The binder covered one face of the β-sheet of the eukaryotic 60S ribosomal protein L35a, together with neighboring loops near the two ends of the chain. This surface mixed exposed aromatic and aliphatic side chains with positively charged lysines and arginines.

Target sequence: MSAPVRLHVKGTVLGYQRSREAQRPNRVLVRLPQVSSKDDARFYLGKRVAYYYKAQSKKHGSKLRVVWGKVTGVHGNSGVVRARFAKNLSPDSFAQTVRVFMWPSNL

Starting binder, a 77-residue miniprotein: SEEEEKELLRKLKKALIKLLKAAKKYVKGKSEEFEIDVFIYMAAVPRVKSLEEFRELRASVVMMVKQIKEELEAQSQ

The binder's second helix lay across the strands, with I36, F39, I40, A44 and R47 against a patch that included target Y52, V66, W68 and F101. Its E32, E33 and D37 paired with basic target residues. The third helix met target R48, L7 and the loop from W103 to S105.

All structures and all shifts in binding described here came from computation, not experiment. Each variant was built on, and compared with, the best design up to that point, called the working design.

## Variant 1: R47

R47->A, in the second helix, was neither favored nor disfavored by the calculation. The arginine had rested against target W68, whereas alanine made no lasting contact. That interaction therefore appeared dispensable, at least when the replacement was comfortable in a helix. The starting sequence remained the working design.

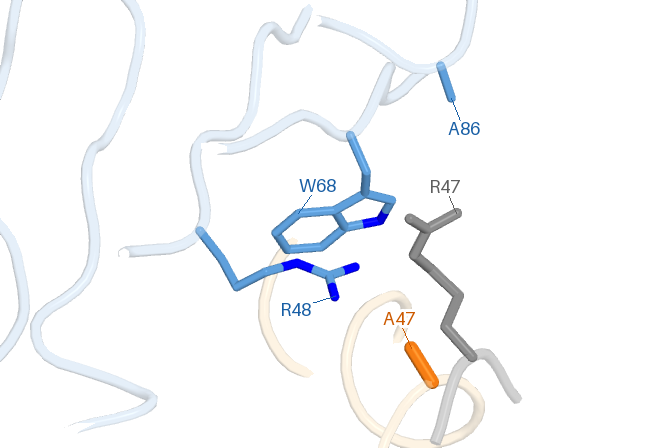
R47->A near target R48, W68 and A86, with the old side chain in gray, the new one in orange and target residues in blue. Each close-up shows one of several predicted models, with close polar atoms joined by dashes; the description keeps to bonds found in a majority of the models.

## Variant 2: E53

E53->Q, in the third helix, scored about level with the working design. Removing the charge ended a salt bridge with target R48, while elsewhere binder Q67 gained a hydrogen bond to the backbone of target V5. The bridge may have been worth little, as is common for exposed ion pairs, or the new bond may have offset its loss. E53 stayed.

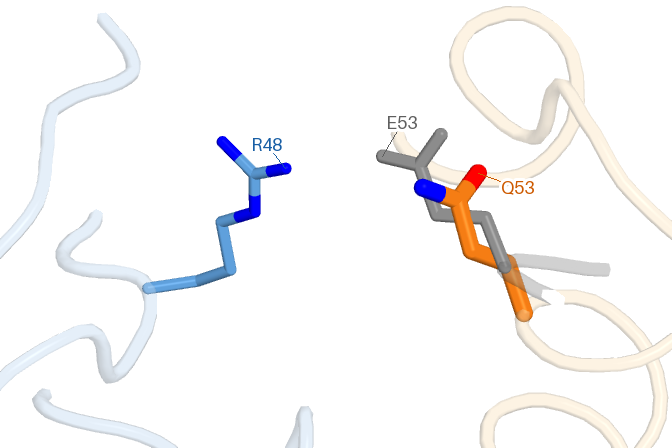
E53->Q beside target R48.

## Variant 3: P46

P46->R was expected to enhance affinity greatly. Neither residue made a persistent contact with the target, so direct interactions did not explain the gain. Position 46 lay in the second helix, where proline lacks the amide hydrogen needed for regular backbone bonding. Arginine may have let this segment adopt a shape better suited to the target. The variant became the working design.

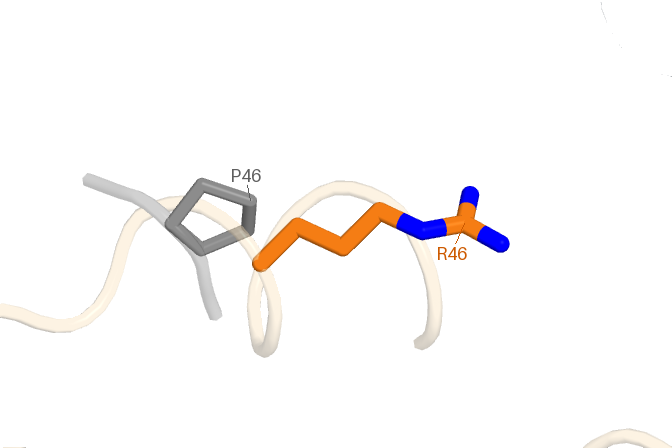
P46->R, with no target residue near enough to be drawn.

## Variant 4: E33

The calculation disfavored E33->L. From the second helix, glutamate had formed salt bridges with target K10 and R99, but leucine only grazed R99. A hydrocarbon side chain can neither balance these charges nor accept hydrogen bonds from them, which probably explained the setback. The change was dropped.

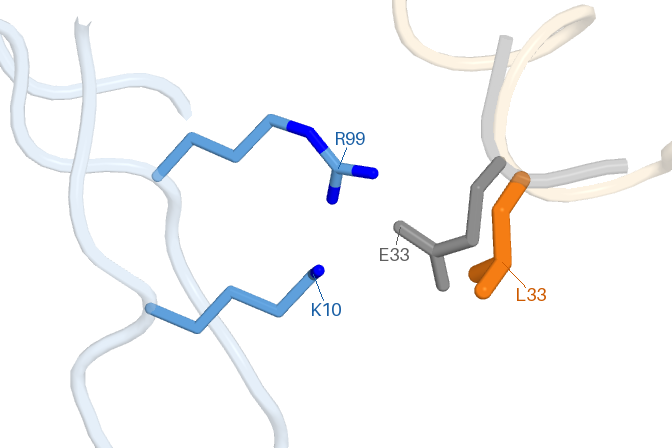
E33->L next to target K10 and R99.

## Variant 5: Y41

Y41->D was inferior by the score. In the working design, this second-helix tyrosine lay against target F101 and W103 and hydrogen-bonded to W103. Aspartate kept only a faint contact with F101. Binder I40 also traded target A50 for R99, and binder Q67 settled against target V5. A short, charged group was probably a poor substitute for a ring on this aromatic surface, and Y41 was retained.

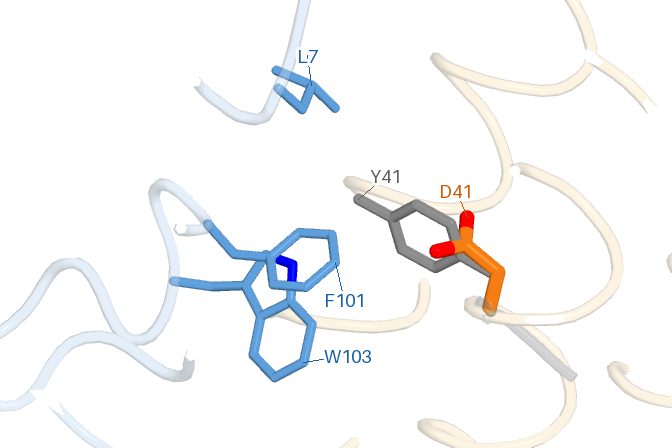
Y41->D with target L7, F101 and W103.

## Variant 6: A44

A44->S was expected to reduce affinity sharply. Both side chains sat against target W68 and W103 from the second helix, so the contacts alone did not account for the loss. One plausible reading was that the added hydroxyl was crowded between the tryptophans, or shielded from water without a hydrogen-bonding partner. Alanine was kept.

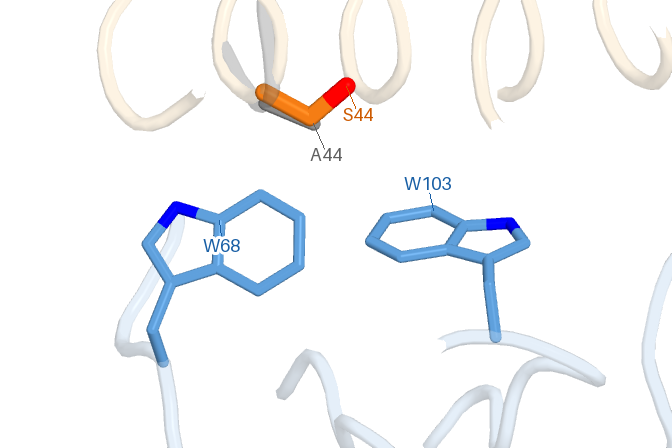
A44->S beside target W68 and W103.

## Variant 7: I40

I40->Y was strongly disfavored by the calculation. Isoleucine had occupied the middle of the second helix's footprint, among target A50, Y52, W68 and F101. With tyrosine, the binder could not be placed reliably on the target, so no new contacts could be trusted. The larger ring may have been too bulky for this hydrophobic hollow. The working design kept I40.

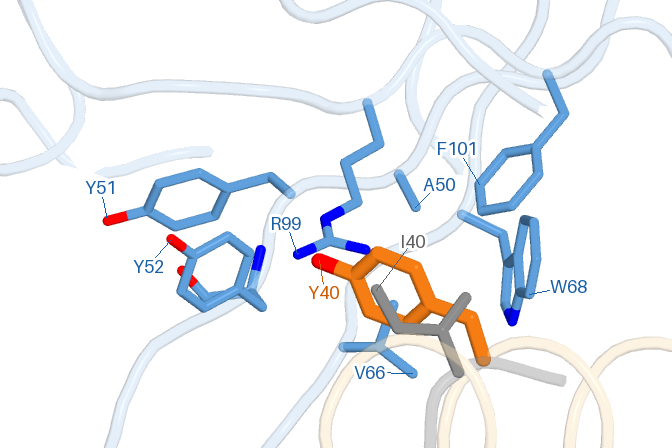
I40->Y among target A50, Y51, Y52, V66, W68, R99 and F101.

## Variant 8: E33

E33->D left the expected affinity essentially unchanged. Although shorter by a methylene group, aspartate preserved the salt bridges to target K10 and R99. Those long, flexible partners could presumably adjust to a carboxylate at either distance. With no advantage shown, the change was not adopted.

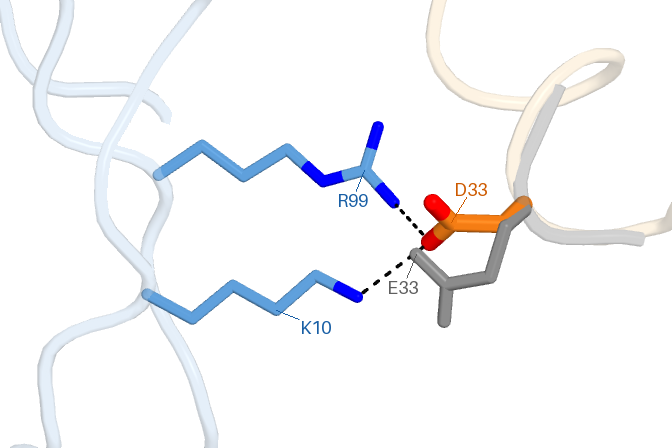
E33->D facing target K10 and R99.

## Variant 9: A43

A43->S was superior by the score. Alanine had only brushed target V66 and W68, while serine made firmer contact with W68 and formed a hydrogen bond to it. The comparison with neighboring position 44 in the second helix was instructive: the same substitution had opposite outcomes, plausibly because only here did the hydroxyl find a partner. S43 joined R46 in the working design.

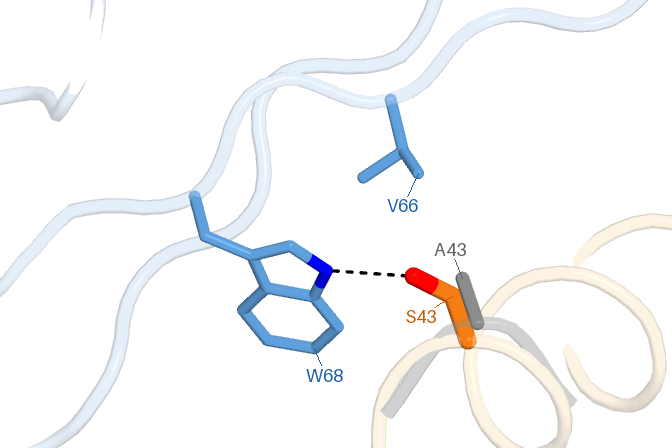
A43->S near target V66 and W68.

## Variant 10: S60

By the score, S60->E was far inferior. The third-helix serine had lightly touched target L7 and W103. Glutamate added only a marginal contact with target M102, and binder Y41 lost its packing against W103. A longer, charged side chain in these nonpolar surroundings probably disturbed the fit around the tryptophan. S60 remained.

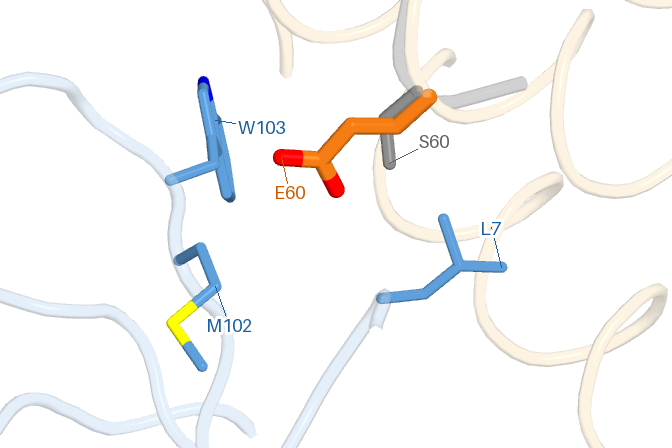
S60->E with target L7, M102 and W103.

## Variant 11: E56

A large drop in affinity was predicted for E56->S. Glutamate had extended from the third helix along target W103, P104 and S105, hydrogen-bonding to both the backbone and the side chain of S105. Serine kept the P104 contact and the backbone bond but lost the rest. It was probably too short to engage the whole loop, and the change was discarded.

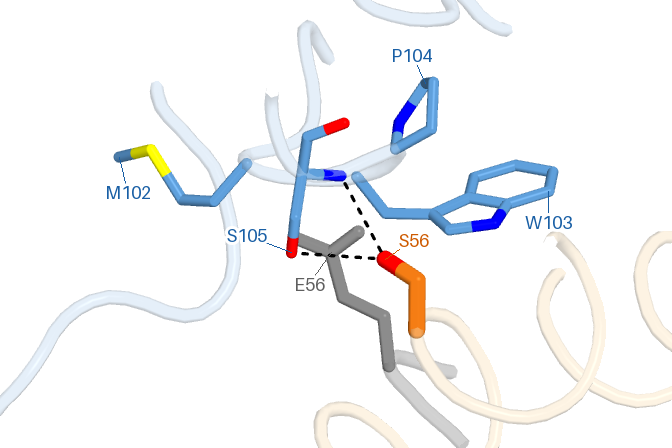
E56->S against target M102, W103, P104 and S105.

## Variant 12: F39

F39->A made no clear difference to the score. The ring had covered target L64, R65 and V66 from the second helix, whereas alanine reached only L64. Meanwhile, binder S43 met target V66, binder R46 met target H60, and binder K24 hydrogen-bonded to the backbone of target G61. These new contacts may have compensated for the missing ring. The working design kept F39.

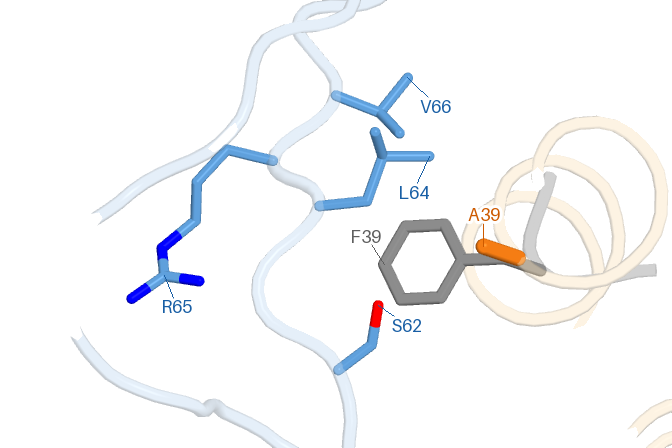
F39->A near target S62, L64, R65 and V66.

## Variant 13: M64

The calculation weighed heavily against M64->Y. Methionine, in the third helix, had nestled against target L7, but tyrosine merely skimmed target H8. The losses also spread: binder E33 and I36 both lost their hold on target R99, and binder Y41 no longer lay against target W103. This suggested that the rigid ring shifted the binder where a flexible methionine had fitted. M64 stayed.

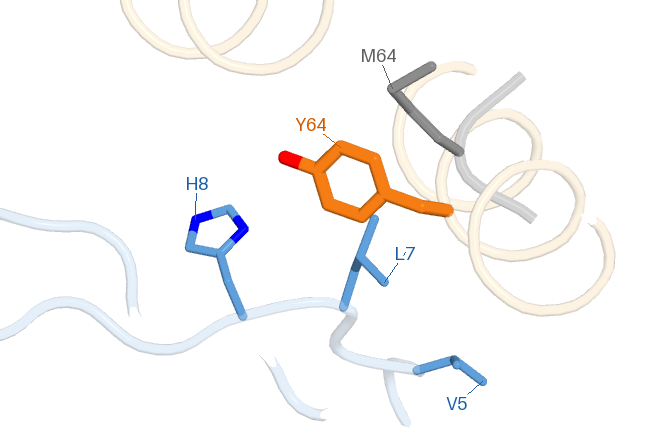
M64->Y beside target V5, L7 and H8.

## Variant 14: E56

E56->N was inferior by the score, though less severely than serine had been. Asparagine preserved the hydrogen bonds to the backbone and side chain of target S105, but gave up glutamate's packing along W103, P104 and S105. Hydrogen bonding alone thus seemed insufficient, and glutamate's length, its charge or both probably mattered. The change was not carried forward.

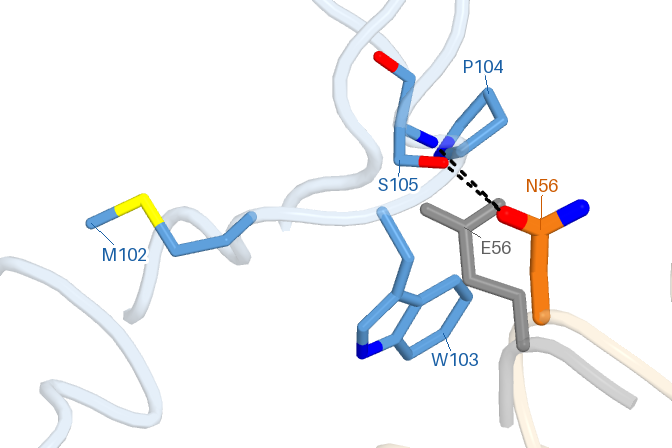
E56->N alongside target M102, W103, P104 and S105.

## Variant 15: Q67

With Q67->Y, the expected affinity stayed about the same. The third-helix glutamine had hydrogen-bonded to the backbone of target V5, and tyrosine replaced this with glancing contacts to target P4, V5 and L7. This edge of the interface apparently had room for a ring but offered it little reward. Q67 was left in place.

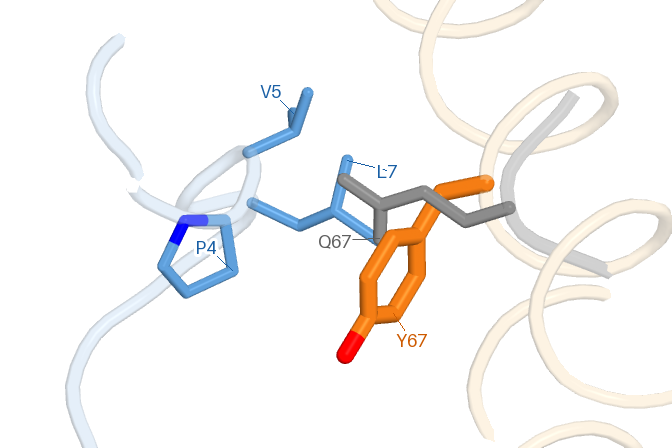
Q67->Y near target P4, V5 and L7.

## Variant 16: R47

R47->I was disfavored by the calculation. Isoleucine maintained the contact with target W68 and added one with target R48, so lost contacts were not the explanation. Since alanine had been tolerated, the trouble probably came from isoleucine itself, whose branch next to the backbone can fit awkwardly in a helix or against a nearby surface. Arginine was retained.

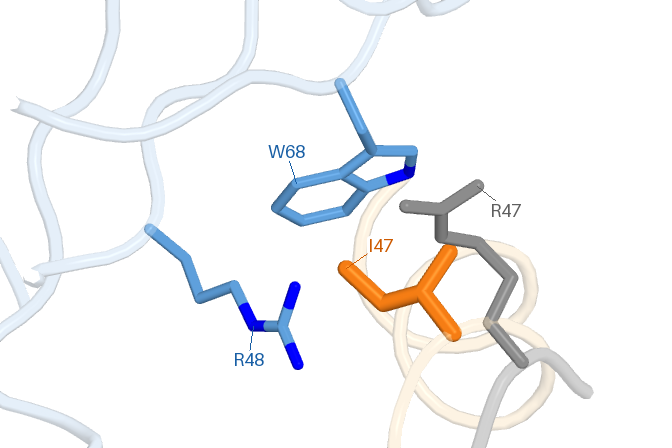
R47->I with target R48 and W68.

## Variant 17: E33

The calculation showed no real preference for or against E33->N. The neutral amide exchanged the salt bridges for hydrogen bonds to the same target residues, K10 and R99. Taken with the aspartate and leucine variants, this suggested that the position needed a polar partner for these side chains more than a formal charge. The working design still carried E33.

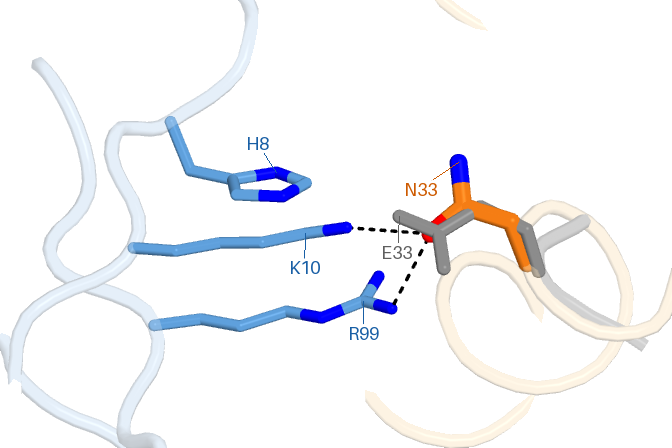
E33->N near target H8, K10 and R99.

## Variant 18: R47

R47->P was expected to reduce affinity. Proline lost arginine's contact with target W68, as alanine had without penalty. Here, however, binder S43 also lost its packing against W68, and binder A44 parted from target W103. Proline probably distorted the second helix and displaced the preceding turn. The change was set aside.

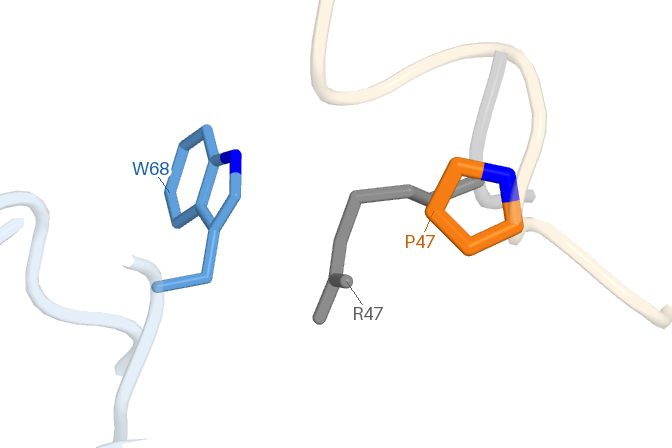
R47->P beside target W68.

## Variant 19: E56

E56->A proved far inferior by the score. Alanine held none of glutamate's contacts with target W103, P104 and S105, and binder Q67 also lost its hydrogen bond to the backbone of target V5. As with serine and asparagine, a shorter, uncharged side chain appeared unable to secure this loop. E56 was kept.

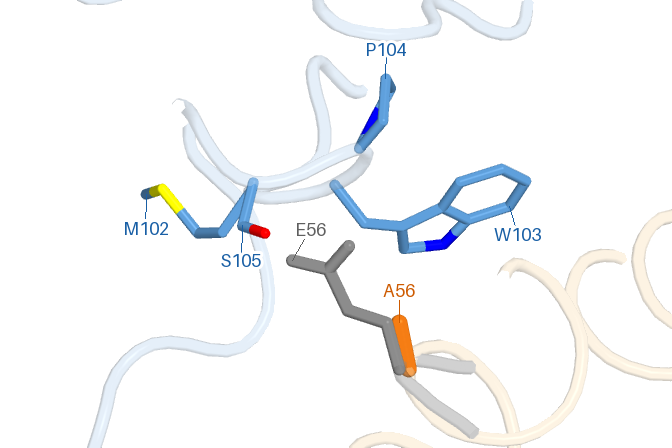
E56->A opposite target M102, W103, P104 and S105.

## The final design

The best design overall was variant 9, carrying P46->R/A43->S. It was far superior to the start by the score, and its interface was modelled with confidence. Each change had been tested in its own step, with the larger predicted gain coming from position 46.

Final sequence: SEEEEKELLRKLKKALIKLLKAAKKYVKGKSEEFEIDVFIYMSAVRRVKSLEEFRELRASVVMMVKQIKEELEAQSQ

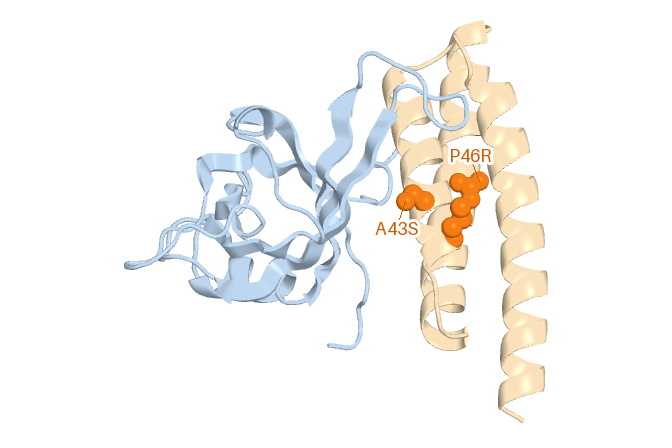
The final complex, with the target in pale blue, the binder in pale orange and the side chains that differ from the start as orange spheres.

## What the target wanted from a binder

The predictions favored a close fit to the aromatic patch formed by target W68, F101 and W103. On the binder's second helix, this meant a compact hydrophobic side chain at I40, a very small nonpolar one at A44, an aromatic ring at Y41 and a small hydrogen-bonding group at S43. On the third helix, they favored the long, acidic E56 along the target's W103 to S105 loop, a small residue at S60 and the flexible M64 against target L7.

Binder position 33 did best with a polar group facing target K10 and R99, and glutamate, aspartate and asparagine served about equally. Binder F39, E53 and Q67 each tolerated the one replacement tried. The salt bridges from binder E32 and D37 and the packing of I36, L57 and M63 were present in both the starting and final designs, but these positions were never varied.

The calculations argued against tyrosine at binder positions 40 and 64, acidic groups at 41 and 60, a hydroxyl at 44, leucine at 33 and shorter, neutral side chains at 56. At positions 46 and 47 they favored helix-friendly residues, even without direct target contact: arginine at 46, and arginine or alanine at 47, avoiding proline at either and isoleucine at 47.